Recognition of a DUF6572 protein by an antibody Fv

The target is a DUF6572 domain-containing protein from Gammaproteobacteria, and the sequence shown may be a single domain of it.

Target: MSIEQIEVIDAIGIDKETNEVVLTISDHLPWDDEHMFLLQDKLNTYLEFIESEQLNDVYPEALNRSVRINITCAYELSEFAFEFVQNVKNLGVNLTYDVLKS

The binder, an antibody Fv, starts as: VH: DVQLQESGPGLVKPSQSLSLTCSVTGYSITGVHPWSWIRQFPGNKLEWMGYINSSGGTNFNPSLKSRFSITRDTSKNQFFLKLNSVTTEDTATYYCTRLRLFPPSFDFWGQGTSVTVSS VL: DIQLTQTTSSLSASLGDRVTISCRASQDIYGYLNWYQQKPDGTVKLLIYYASRLESGVPSRFTASGSGRDYSLAISNLEQEDIATYFCQQYYRGPITFGGGTKLEIK

Computed backbone of the complex, before any changes:
């Protein structure tokens, strides 16, 4: 599953070092305006999932853990994508990203 | 349905502090979305003043510097502004708003409350 | 700070017309722009988010487009309820800023 499946949570797991539940977005797209539309919609789905009872129902190990969203990217972030991520963090969302090496 | 309502004094003297309350119904202010204050000056110019996020962190317009703060009372589902050392240039209509995270947008607004700073 | 310029401050049109309101940013903002409607009584609502997406409950006669520095809001088939002031707003970089507004009147 990937960022193009807007209504899907691509992966859920536990970060054993931080004890966080990590919701991962699999992001295979080069950075352009269409990608930014998809990312924002995908993040909205993830936040609704976190706010609802759905996360705890689907993944009971999430109970009493902090939640982090991680974007696993195929491409290095452009300037505008990086700025977006920083703005999202300033808004209070626990968001991280990593870039896959080819 | 989310509703916001501003309350506070309509008249404040220069050099005093302005305090306003935003009462929120239909959504918890501890949810994921930030809460913001926006003011509109005579002549219609809008100025974003700042927001408080779900973790209690704040971000303010640099134009307001140390004069401005936002706090909240989660048990009453309210958030507040305080603006110190007001002048007549702070005369405006003050709106409280919700900042929807994705895409970032002010999707719910209060009615606005008029504040005049005058001696 | 990113400045948004709405060069037309006031606009007069007839019922049924199509009008276009422009917003120009002082730098590229990559579609990080919203549009708001403020009614004469002061009530404000979101019309368009992320340059072109229609907010739920907003009539489809509202459309918007743009990229880079240049953005526009179009209202087709004008109705009496469209009498309002329209503001653009950017969120690309802090501080969040608004355009100066365009007042629409029906003649």
């Amino acid at each position: 599953m990937s960022i193009e499946q807007i209504e899907v949570i691509d992966a859920i797991g536990i970060d054993k070092e931080t004890n966080e539940v990590v919701l991962t977005i699999s992001d295979h797209l080069p950075w352009d305006d269409e990608h930014m539309f998809l990312l924002q919609d995908k993040l909205n789905t993830y936040l609704e999932f976190i706010e609802s009872e759905q996360l705890n129902d689907v993944y009971p190990e999430a109970l009493n853990r902090s939640v982090r969203i991680n974007i696993t990217c195929a491409y290095e972030l452009s300037e505008f994508a990086f700025e977006f991520v920083q703005n999202v963090k300033n808004l209070g969302v626990n968001l991280t990203y990593d870039v896959l090496k080819s | 349905d989310v509703q916001l309502q501003e309350s506070g004094p309509g008249l404040v003297k220069p050099s005093q502090s302005l305090s306003l309350t935003c009462s929120v119904t239909g959504y918890s202010i501890t949810g994921v979305h930030p809460w913001s204050w926006i003011r509109q000056f005579p002549g219609n110019k809008l100025e974003w003043m700042g927001y408080i996020n779900s973790s209690g962190g704040t971000n303010f317009n640099p134009s307001l510097k140390s004069r401005f703060s936002i706090t909240r009372d989660t048990s009453k589902n309210q958030f507040f502004l305080k603006l110190n050392s007001v002048t007549t240039e702070d005369t405006a209509t003050y709106y409280c708003t919700r900042l929807r995270l994705f895409p970032p947008s002010f999707d719910f607004w209060g009615q606005g409350t008029s504040v005049t700073v005058s001696s | 700070d990113i400045q948004l310029t709405q060069t037309t401050s006031s606009l007069s049109a007839s019922l049924g017309d199509r009008v276009t309101i422009s917003c120009r940013a002082s730098q590229d903002i990559y579609g990080y722009l919203n549009w708001y409607q403020q009614k004469p009584d002061g009530t404000v609502k979101l019309l368009i988010y992320y340059a072109s997406r229609l907010e739920s409950g907003v009539p489809s006669r509202f459309t918007a487009s743009g990229s880079g520095r240049d953005y526009s809001l179009a209202i087709s088939n004008l109705e009496q309820e469209d009498i309002a002031t329209y503001f653009c707003q950017q969120y690309y970089r802090g501080p969040i800023t608004f355009g100066g507004g365009t007042k629409l009147e029906i003649k």

The site is mostly helical. A hydrophobic surface formed by Leu43, Leu47, Phe80, Phe84, Val88 and Leu91 is accompanied by acidic residues such as Asp33, Glu51, Glu79 and Glu83. Binder residues carry the prefix H: (heavy chain) or L: (light chain), target residues have none, and numbering is sequential along each chain. Initially CDR-H3 lies against the hydrophobic surface, CDR-H1 reaches Glu51 and CDR-H2 meets Asn90 and Leu91, while the light chain spans from Phe37 to Glu83.

All structures and binding effects here are computed, not measured. Each design is made from, and compared with, the reference, meaning the best design so far.

1. Variant H:Leu99→Phe + H:Phe102→Leu + L:Tyr32→Phe is predicted to lower affinity. In the reference, H:Leu99 touches Leu91, H:Phe102 sits among Leu43, Leu47, Phe84 and Val88, and L:Tyr32 rests against Phe84. The variant cannot be placed reliably on the target, so its contacts are unknown and no single edit can be blamed. The starting design remains the reference.

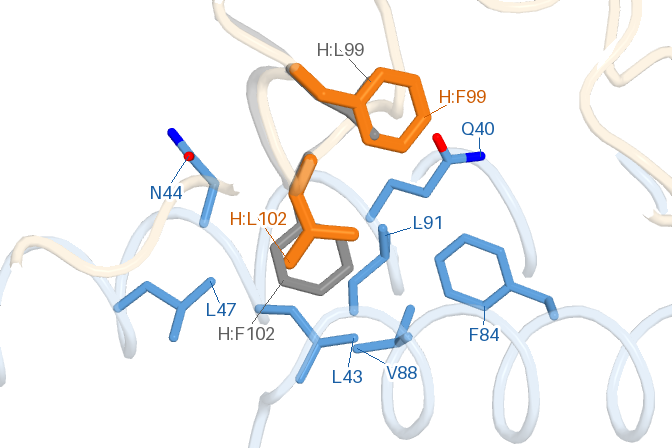
H:Phe102→Leu and H:Leu99→Phe near Leu43, Leu47, Phe84 and Leu91, with old side chains gray, new ones orange and target residues blue. Only one of the repeated predictions is pictured each time, with dashes for its possible hydrogen bonds; a bond that most other predictions lack is treated as absent in the text.

2. The L:Tyr32→Phe variant seems, in the model, to bind far more strongly than the reference. This CDR-L1 ring meets Phe84 both before and after, and only the hydroxyl is removed. A plausible reason for the gain is that burying a hydroxyl against a nonpolar surface costs hydration that nothing repays. The edit is carried forward.

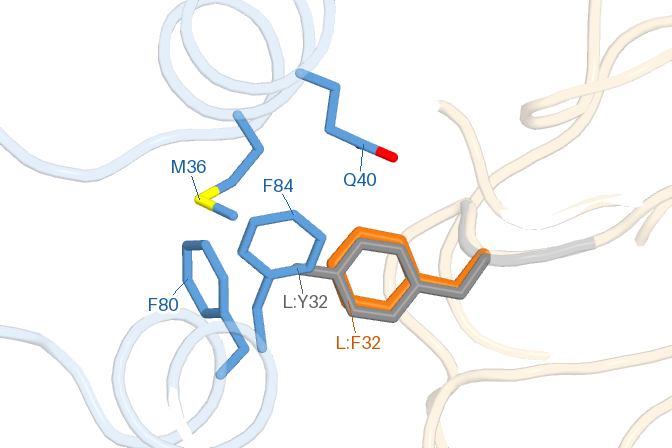
L:Tyr32→Phe with Met36, Gln40, Phe80 and Phe84.

3. Introduced into this binder, L:Arg93→Asn is a large predicted setback. The CDR-L3 arginine forms salt bridges with Glu79 and Glu83, whereas the variant has no dependable binding geometry. Asparagine is short and neutral, and presumably offers neither the reach nor the charge that this acidic patch calls for. Arginine stays.

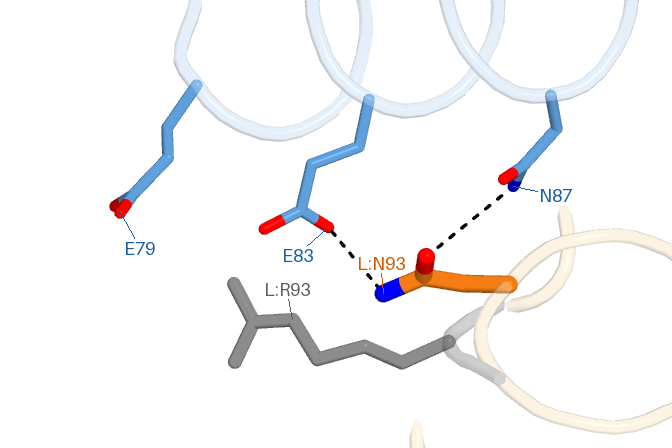
L:Arg93→Asn with Glu79, Glu83 and Asn87.

4. If H:Phe102→Leu were made, modelled binding would probably be little changed. Leucine keeps Leu43, Phe84 and the backbone hydrogen bond to Asn44, but no longer reaches Leu47, Val88 or Val93. New contacts of H:Pro104 with Leu91 and L:Phe32 with Phe80 may compensate. The edit is not adopted, and its neutrality casts suspicion on H:Leu99→Phe in design 1, without proving the case.

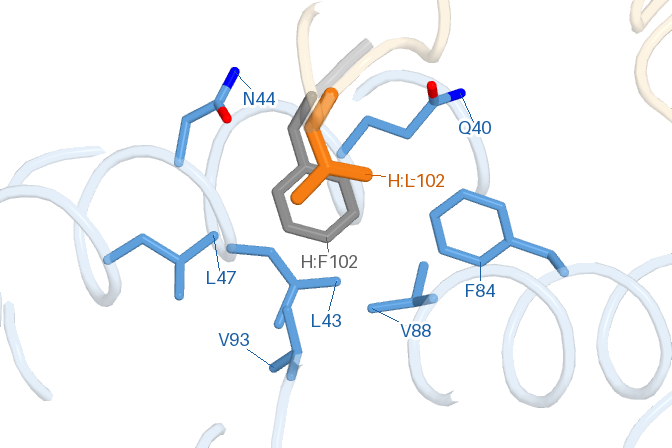
H:Phe102→Leu with Leu43, Asn44, Leu47, Phe84 and Val88.

5. Variant H:Leu101→Val is predicted to enhance affinity. In CDR-H3, leucine touches Leu47, Leu91 and Val93, while valine retains only Leu47. H:Pro104 comes against Leu91, and H:Phe102 loses its backbone hydrogen bond to Asn44. These contacts do not readily explain a gain, though a compact, β-branched residue may let the loop settle better. This becomes the reference.

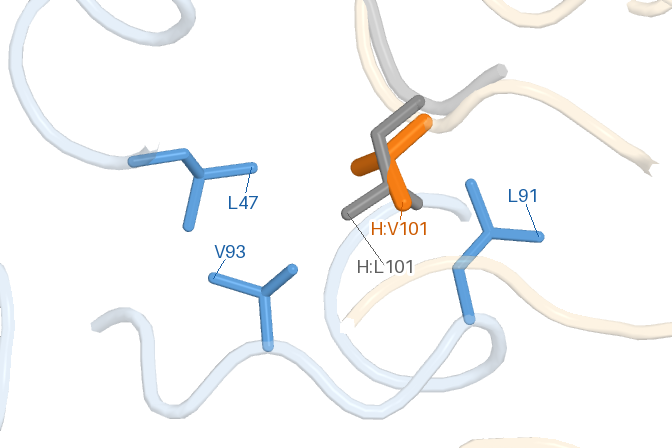
H:Leu101→Val with Leu47, Leu91 and Val93.

6. It seems that H:Leu99→Pro + L:Phe32→Tyr + L:Tyr50→Trp has much weaker computed binding than the reference. The original residues meet Leu91, Met36 and Phe84, and Met36 and Phe37, respectively; the variant's position on the target is uncertain. Restoring the hydroxyl undoes the gain of design 2, but proline may also distort CDR-H3, and tryptophan may crowd CDR-L2. All three edits are discarded.

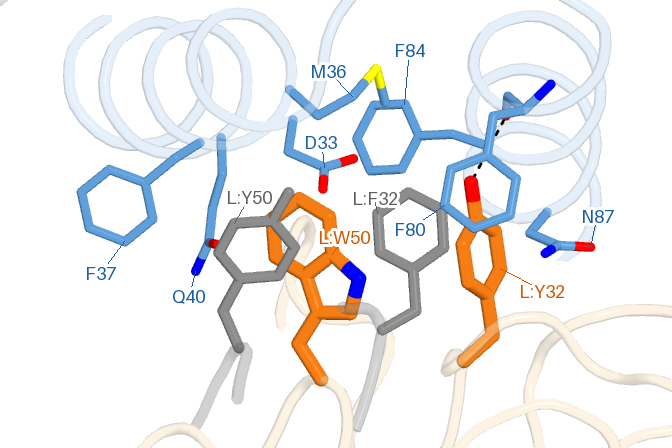
L:Tyr50→Trp and L:Phe32→Tyr with Met36, Phe37, Phe80 and Phe84.

7. Introduced next to H:Val101, H:Phe102→Leu is a neutral change for predicted binding. Leucine holds Leu43, Leu47 and Phe84 but gives up Asn44 and Val88, and L:Phe32 moves off Met36. Hydrophobic character evidently matters more here than aromaticity. The reference keeps phenylalanine.

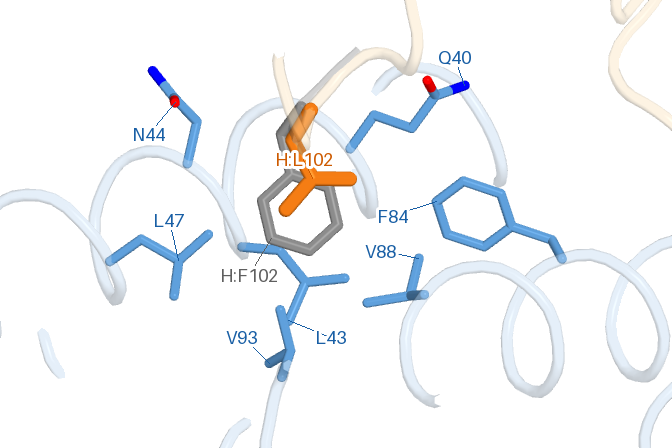
H:Phe102→Leu with Leu43, Leu47, Phe84 and Val88.

8. If H:Phe102→Tyr were made, binding is expected to be severely compromised. Phenylalanine nestles among Leu43, Asn44, Leu47, Phe84 and Val88, but with tyrosine no trustworthy complex emerges. Since the smaller leucine is accepted, the likely difficulty is a hydroxyl that finds neither room nor a polar partner in this pocket. The edit is dropped.

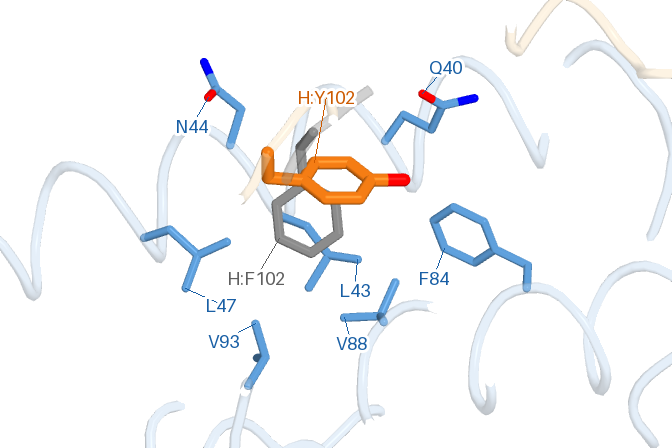
H:Phe102→Tyr with Leu43, Asn44, Leu47, Phe84 and Val88.

9. Variant H:Gly31→Asp is computed to be affinity-lowering. The CDR-H1 glycine only grazes Glu51, and aspartate makes no lasting contact with the target. A carboxylate near Glu51 may be repelled, or the loop may need the backbone freedom of glycine. Glycine is retained.

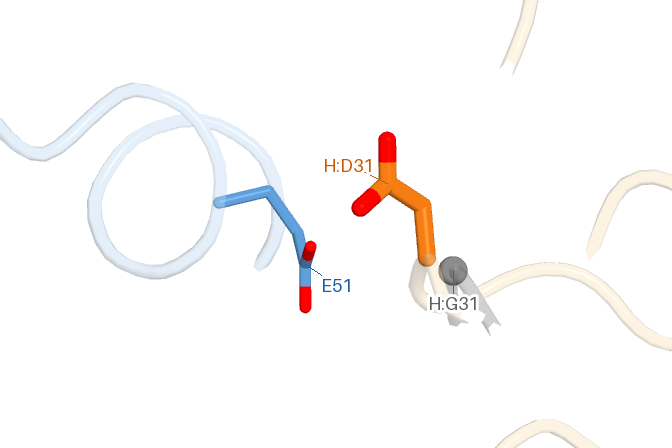
H:Gly31→Asp with Glu51.

10. The L:Gly31→Asn variant appears to have stronger predicted binding than the reference. Glycine at this CDR-L1 position does not engage the target, whereas asparagine forms a hydrogen bond to Asp33. An amide can donate to a carboxylate without adding negative charge, which seems to outweigh the loss of contact between H:Pro103 and Gln40. The edit joins the reference.

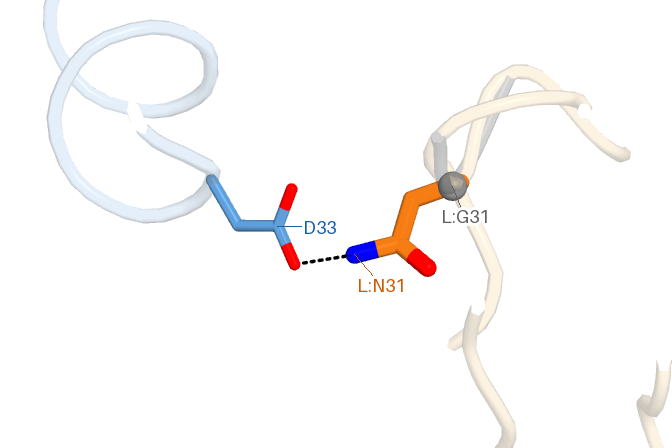
L:Gly31→Asn with Asp33.

11. Introduced together, H:Pro34→Ala + H:Pro104→Ile + L:Ile96→Trp are a predicted improvement. Alanine only brushes Leu91, which H:Pro34 contacted firmly, while H:Ile104 maintains its predecessor's contact with Leu91 and H:Val101 gains one. L:Trp96 just reaches Asn87, where isoleucine touched nothing consistently. H:Phe102 loses Val93, and L:Tyr91 loses its hydrogen bond to Gln40. A better hydrophobic fit around Leu91 is plausible, but the credit cannot be divided. All three are carried forward.

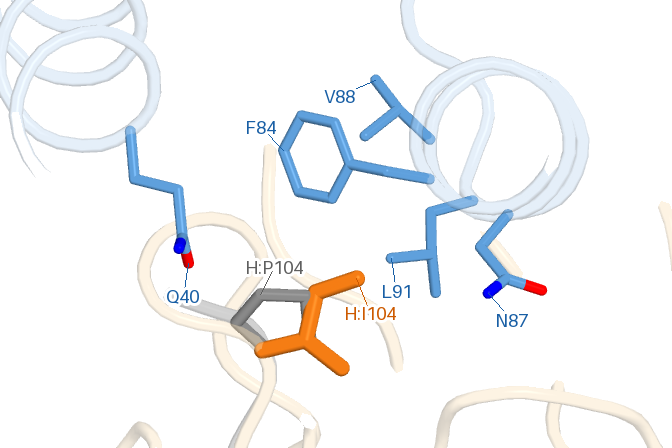
H:Pro104→Ile with Phe84, Asn87, Val88 and Leu91.

12. If H:Ser55→Gly + H:Phe102→Tyr + L:Phe32→Ser were made, modelled binding would be greatly weakened. H:Tyr102 leaves the hydrophobic pocket, lying against Gln40, Asp41 and Asn44 and hydrogen bonding to Asp41. L:Ser32 loses the ring's contacts with Met36, Phe80 and Phe84, and H:Gly55 gives up a marginal touch of Gly92. Contacts with Leu47 and the hydrogen bond to Asp33 also disappear. New polar links from CDR-L2 to Gln40 and Asp41 apparently cannot replace the lost nonpolar burial. The reference stands.

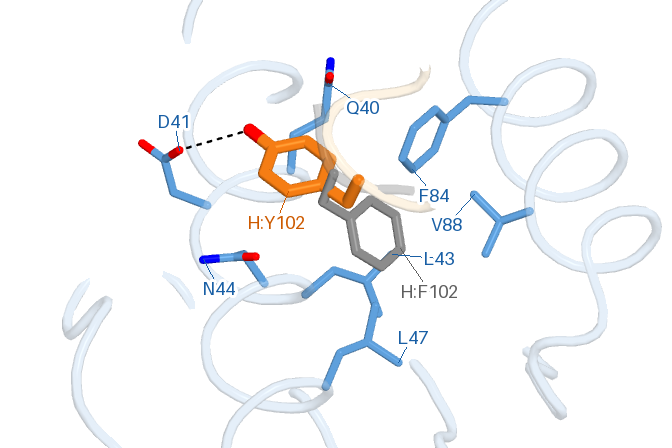
H:Phe102→Tyr with Gln40, Asp41, Asn44, Leu47 and Phe84.

13. Variant H:Tyr27→Asn is predicted to preserve affinity. The CDR-H1 tyrosine hydrogen bonds to Glu51, and the shorter asparagine stays clear of the target. Such a peripheral bond is probably worth little, because water can satisfy both partners. The edit is not taken up.

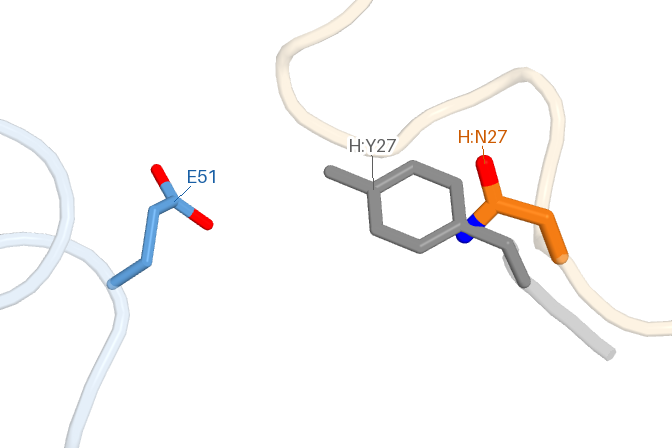
H:Tyr27→Asn with Glu51.

14. In the model, H:Val32→Asn seems to bind about as strongly as the reference. Like valine, asparagine lies against Leu47 and Glu51, and it adds backbone and side-chain hydrogen bonds to Glu51. L:Tyr50 also gains a bond to the Asp33 backbone. These additions may merely repay the cost of desolvating an amide beside Leu47. Valine stays.

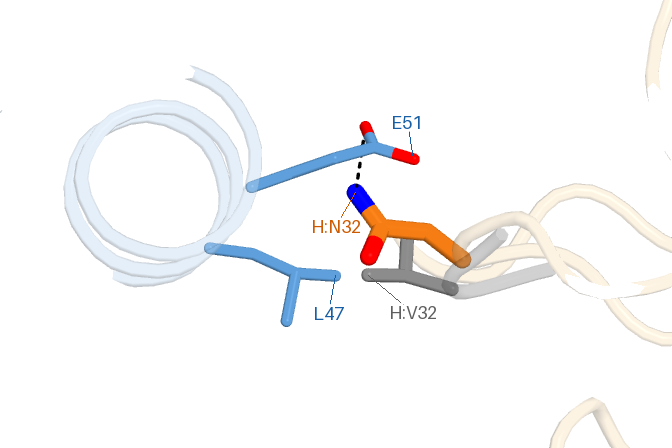
H:Val32→Asn with Leu47 and Glu51.

15. Introduced into CDR-L3, L:Tyr92→Gln is a setback for computed binding. Tyrosine lies across Phe80 and Glu83; glutamine trades that for a hydrogen bond to Glu83, keeping the backbone bond to Asn87. L:Phe32 also loses Phe80, L:Asn31 loses Asp33, and L:Arg93 sits less closely against Glu83. L:Tyr50 and L:Tyr91 gain hydrogen bonds, but covering Phe80 appears to matter more. The edit is rejected.

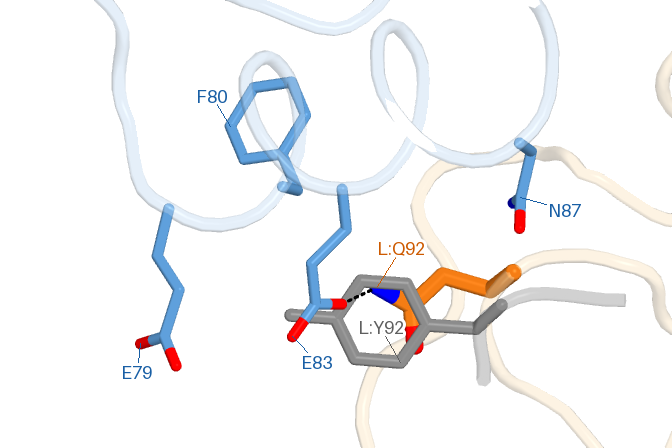
L:Tyr92→Gln with Glu79, Phe80, Glu83 and Asn87.

16. If H:Ser54→Ala + H:Ser55→Val + L:Tyr50→Asn were made, predicted binding would be essentially unaffected. The CDR-H2 serines only skim Leu91 and Gly92, and their replacements make no persistent contact. L:Asn50 keeps Phe37 and adds a hydrogen bond to Gln40, as does L:Tyr91. L:Asn31 shifts from Asp33 to Phe37, while L:Arg53 leaves Phe37 for a salt bridge with Asp41. This edge seems to allow alternative arrangements of similar worth. The reference is unchanged.

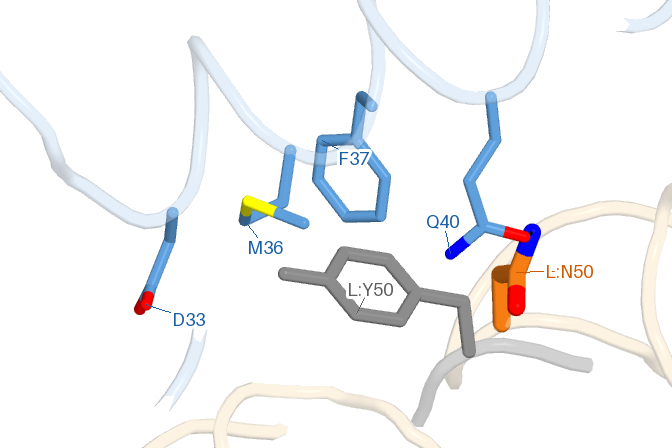
L:Tyr50→Asn with Asp33, Met36, Phe37 and Gln40.

17. Variant H:Phe102→Ile is expected to be affinity-preserving. Isoleucine keeps Leu43, Asn44, Leu47 and Phe84, exchanging Val88 for Gln40. H:Val32 and H:Val101 slip off Leu47, while L:Tyr50 gains Gln40 and L:Arg53 pairs with Asp41. As with leucine, a wholly nonpolar side chain seems sufficient for the pocket. Phenylalanine remains.

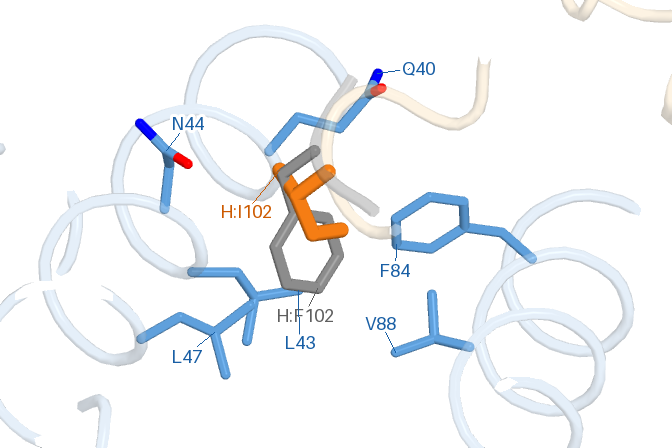
H:Phe102→Ile with Gln40, Leu43, Leu47, Phe84 and Val88.

18. The H:Leu99→Ile variant seems, by prediction, to bind about as well as the reference. Both isomers contact Leu91, although with isoleucine H:Val101 no longer does. A change of branching at constant size and hydrophobicity appears to be tolerated. The edit is not carried forward.

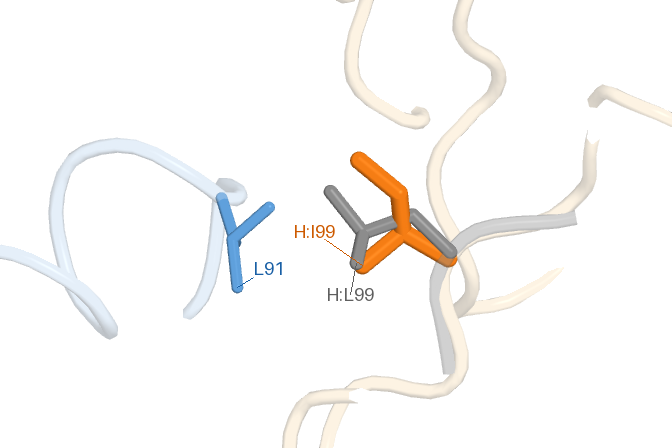
H:Leu99→Ile with Leu91.

The best design overall is design 11, which carries H:Pro34→Ala + H:Leu101→Val + H:Pro104→Ile + L:Gly31→Asn + L:Tyr32→Phe + L:Ile96→Trp. It is predicted to bind far better than the starting design, and its interface is modelled with confidence.

Final design: VH: DVQLQESGPGLVKPSQSLSLTCSVTGYSITGVHAWSWIRQFPGNKLEWMGYINSSGGTNFNPSLKSRFSITRDTSKNQFFLKLNSVTTEDTATYYCTRLRVFPISFDFWGQGTSVTVSS VL: DIQLTQTTSSLSASLGDRVTISCRASQDIYNFLNWYQQKPDGTVKLLIYYASRLESGVPSRFTASGSGRDYSLAISNLEQEDIATYFCQQYYRGPWTFGGGTKLEIK

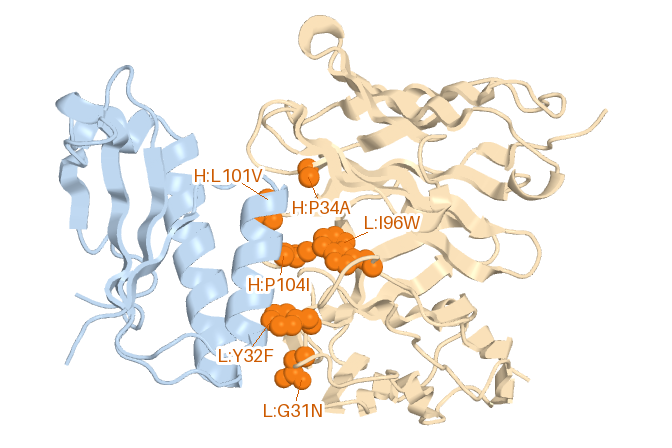
The whole final complex, with the target pale blue, the binder pale orange and side chains that differ from the start as orange spheres.

The predictions favor a binder that covers the hydrophobic surface with nonpolar side chains. Position H:102 needs Phe, Leu or Ile against Leu43, Leu47 and Phe84, and L:32 prefers Phe against Met36, Phe80 and Phe84. Aliphatic residues suit the surroundings of Leu91: Leu or Ile at H:99, Val at H:101 and Ile at H:104, the last supported only in company with H:Ala34 and L:Trp96. The ring of L:Tyr92 is favored over Phe80.

Among polar contacts, the predictions favor L:Arg93 paired with Glu79 and Glu83, and Asn over Gly at L:31, near Asp33. H:Tyr51 and H:Asn53 bond to the Asn90 backbone in both the starting and final designs, but their worth is untested. Hydrogen bonds from CDR-H1 to Glu51 make little predicted difference. The changes to avoid are a tyrosine hydroxyl at H:102 or L:32, aspartate at H:31, loss of the arginine at L:93, and giving up hydrophobic cover for extra hydrogen bonds.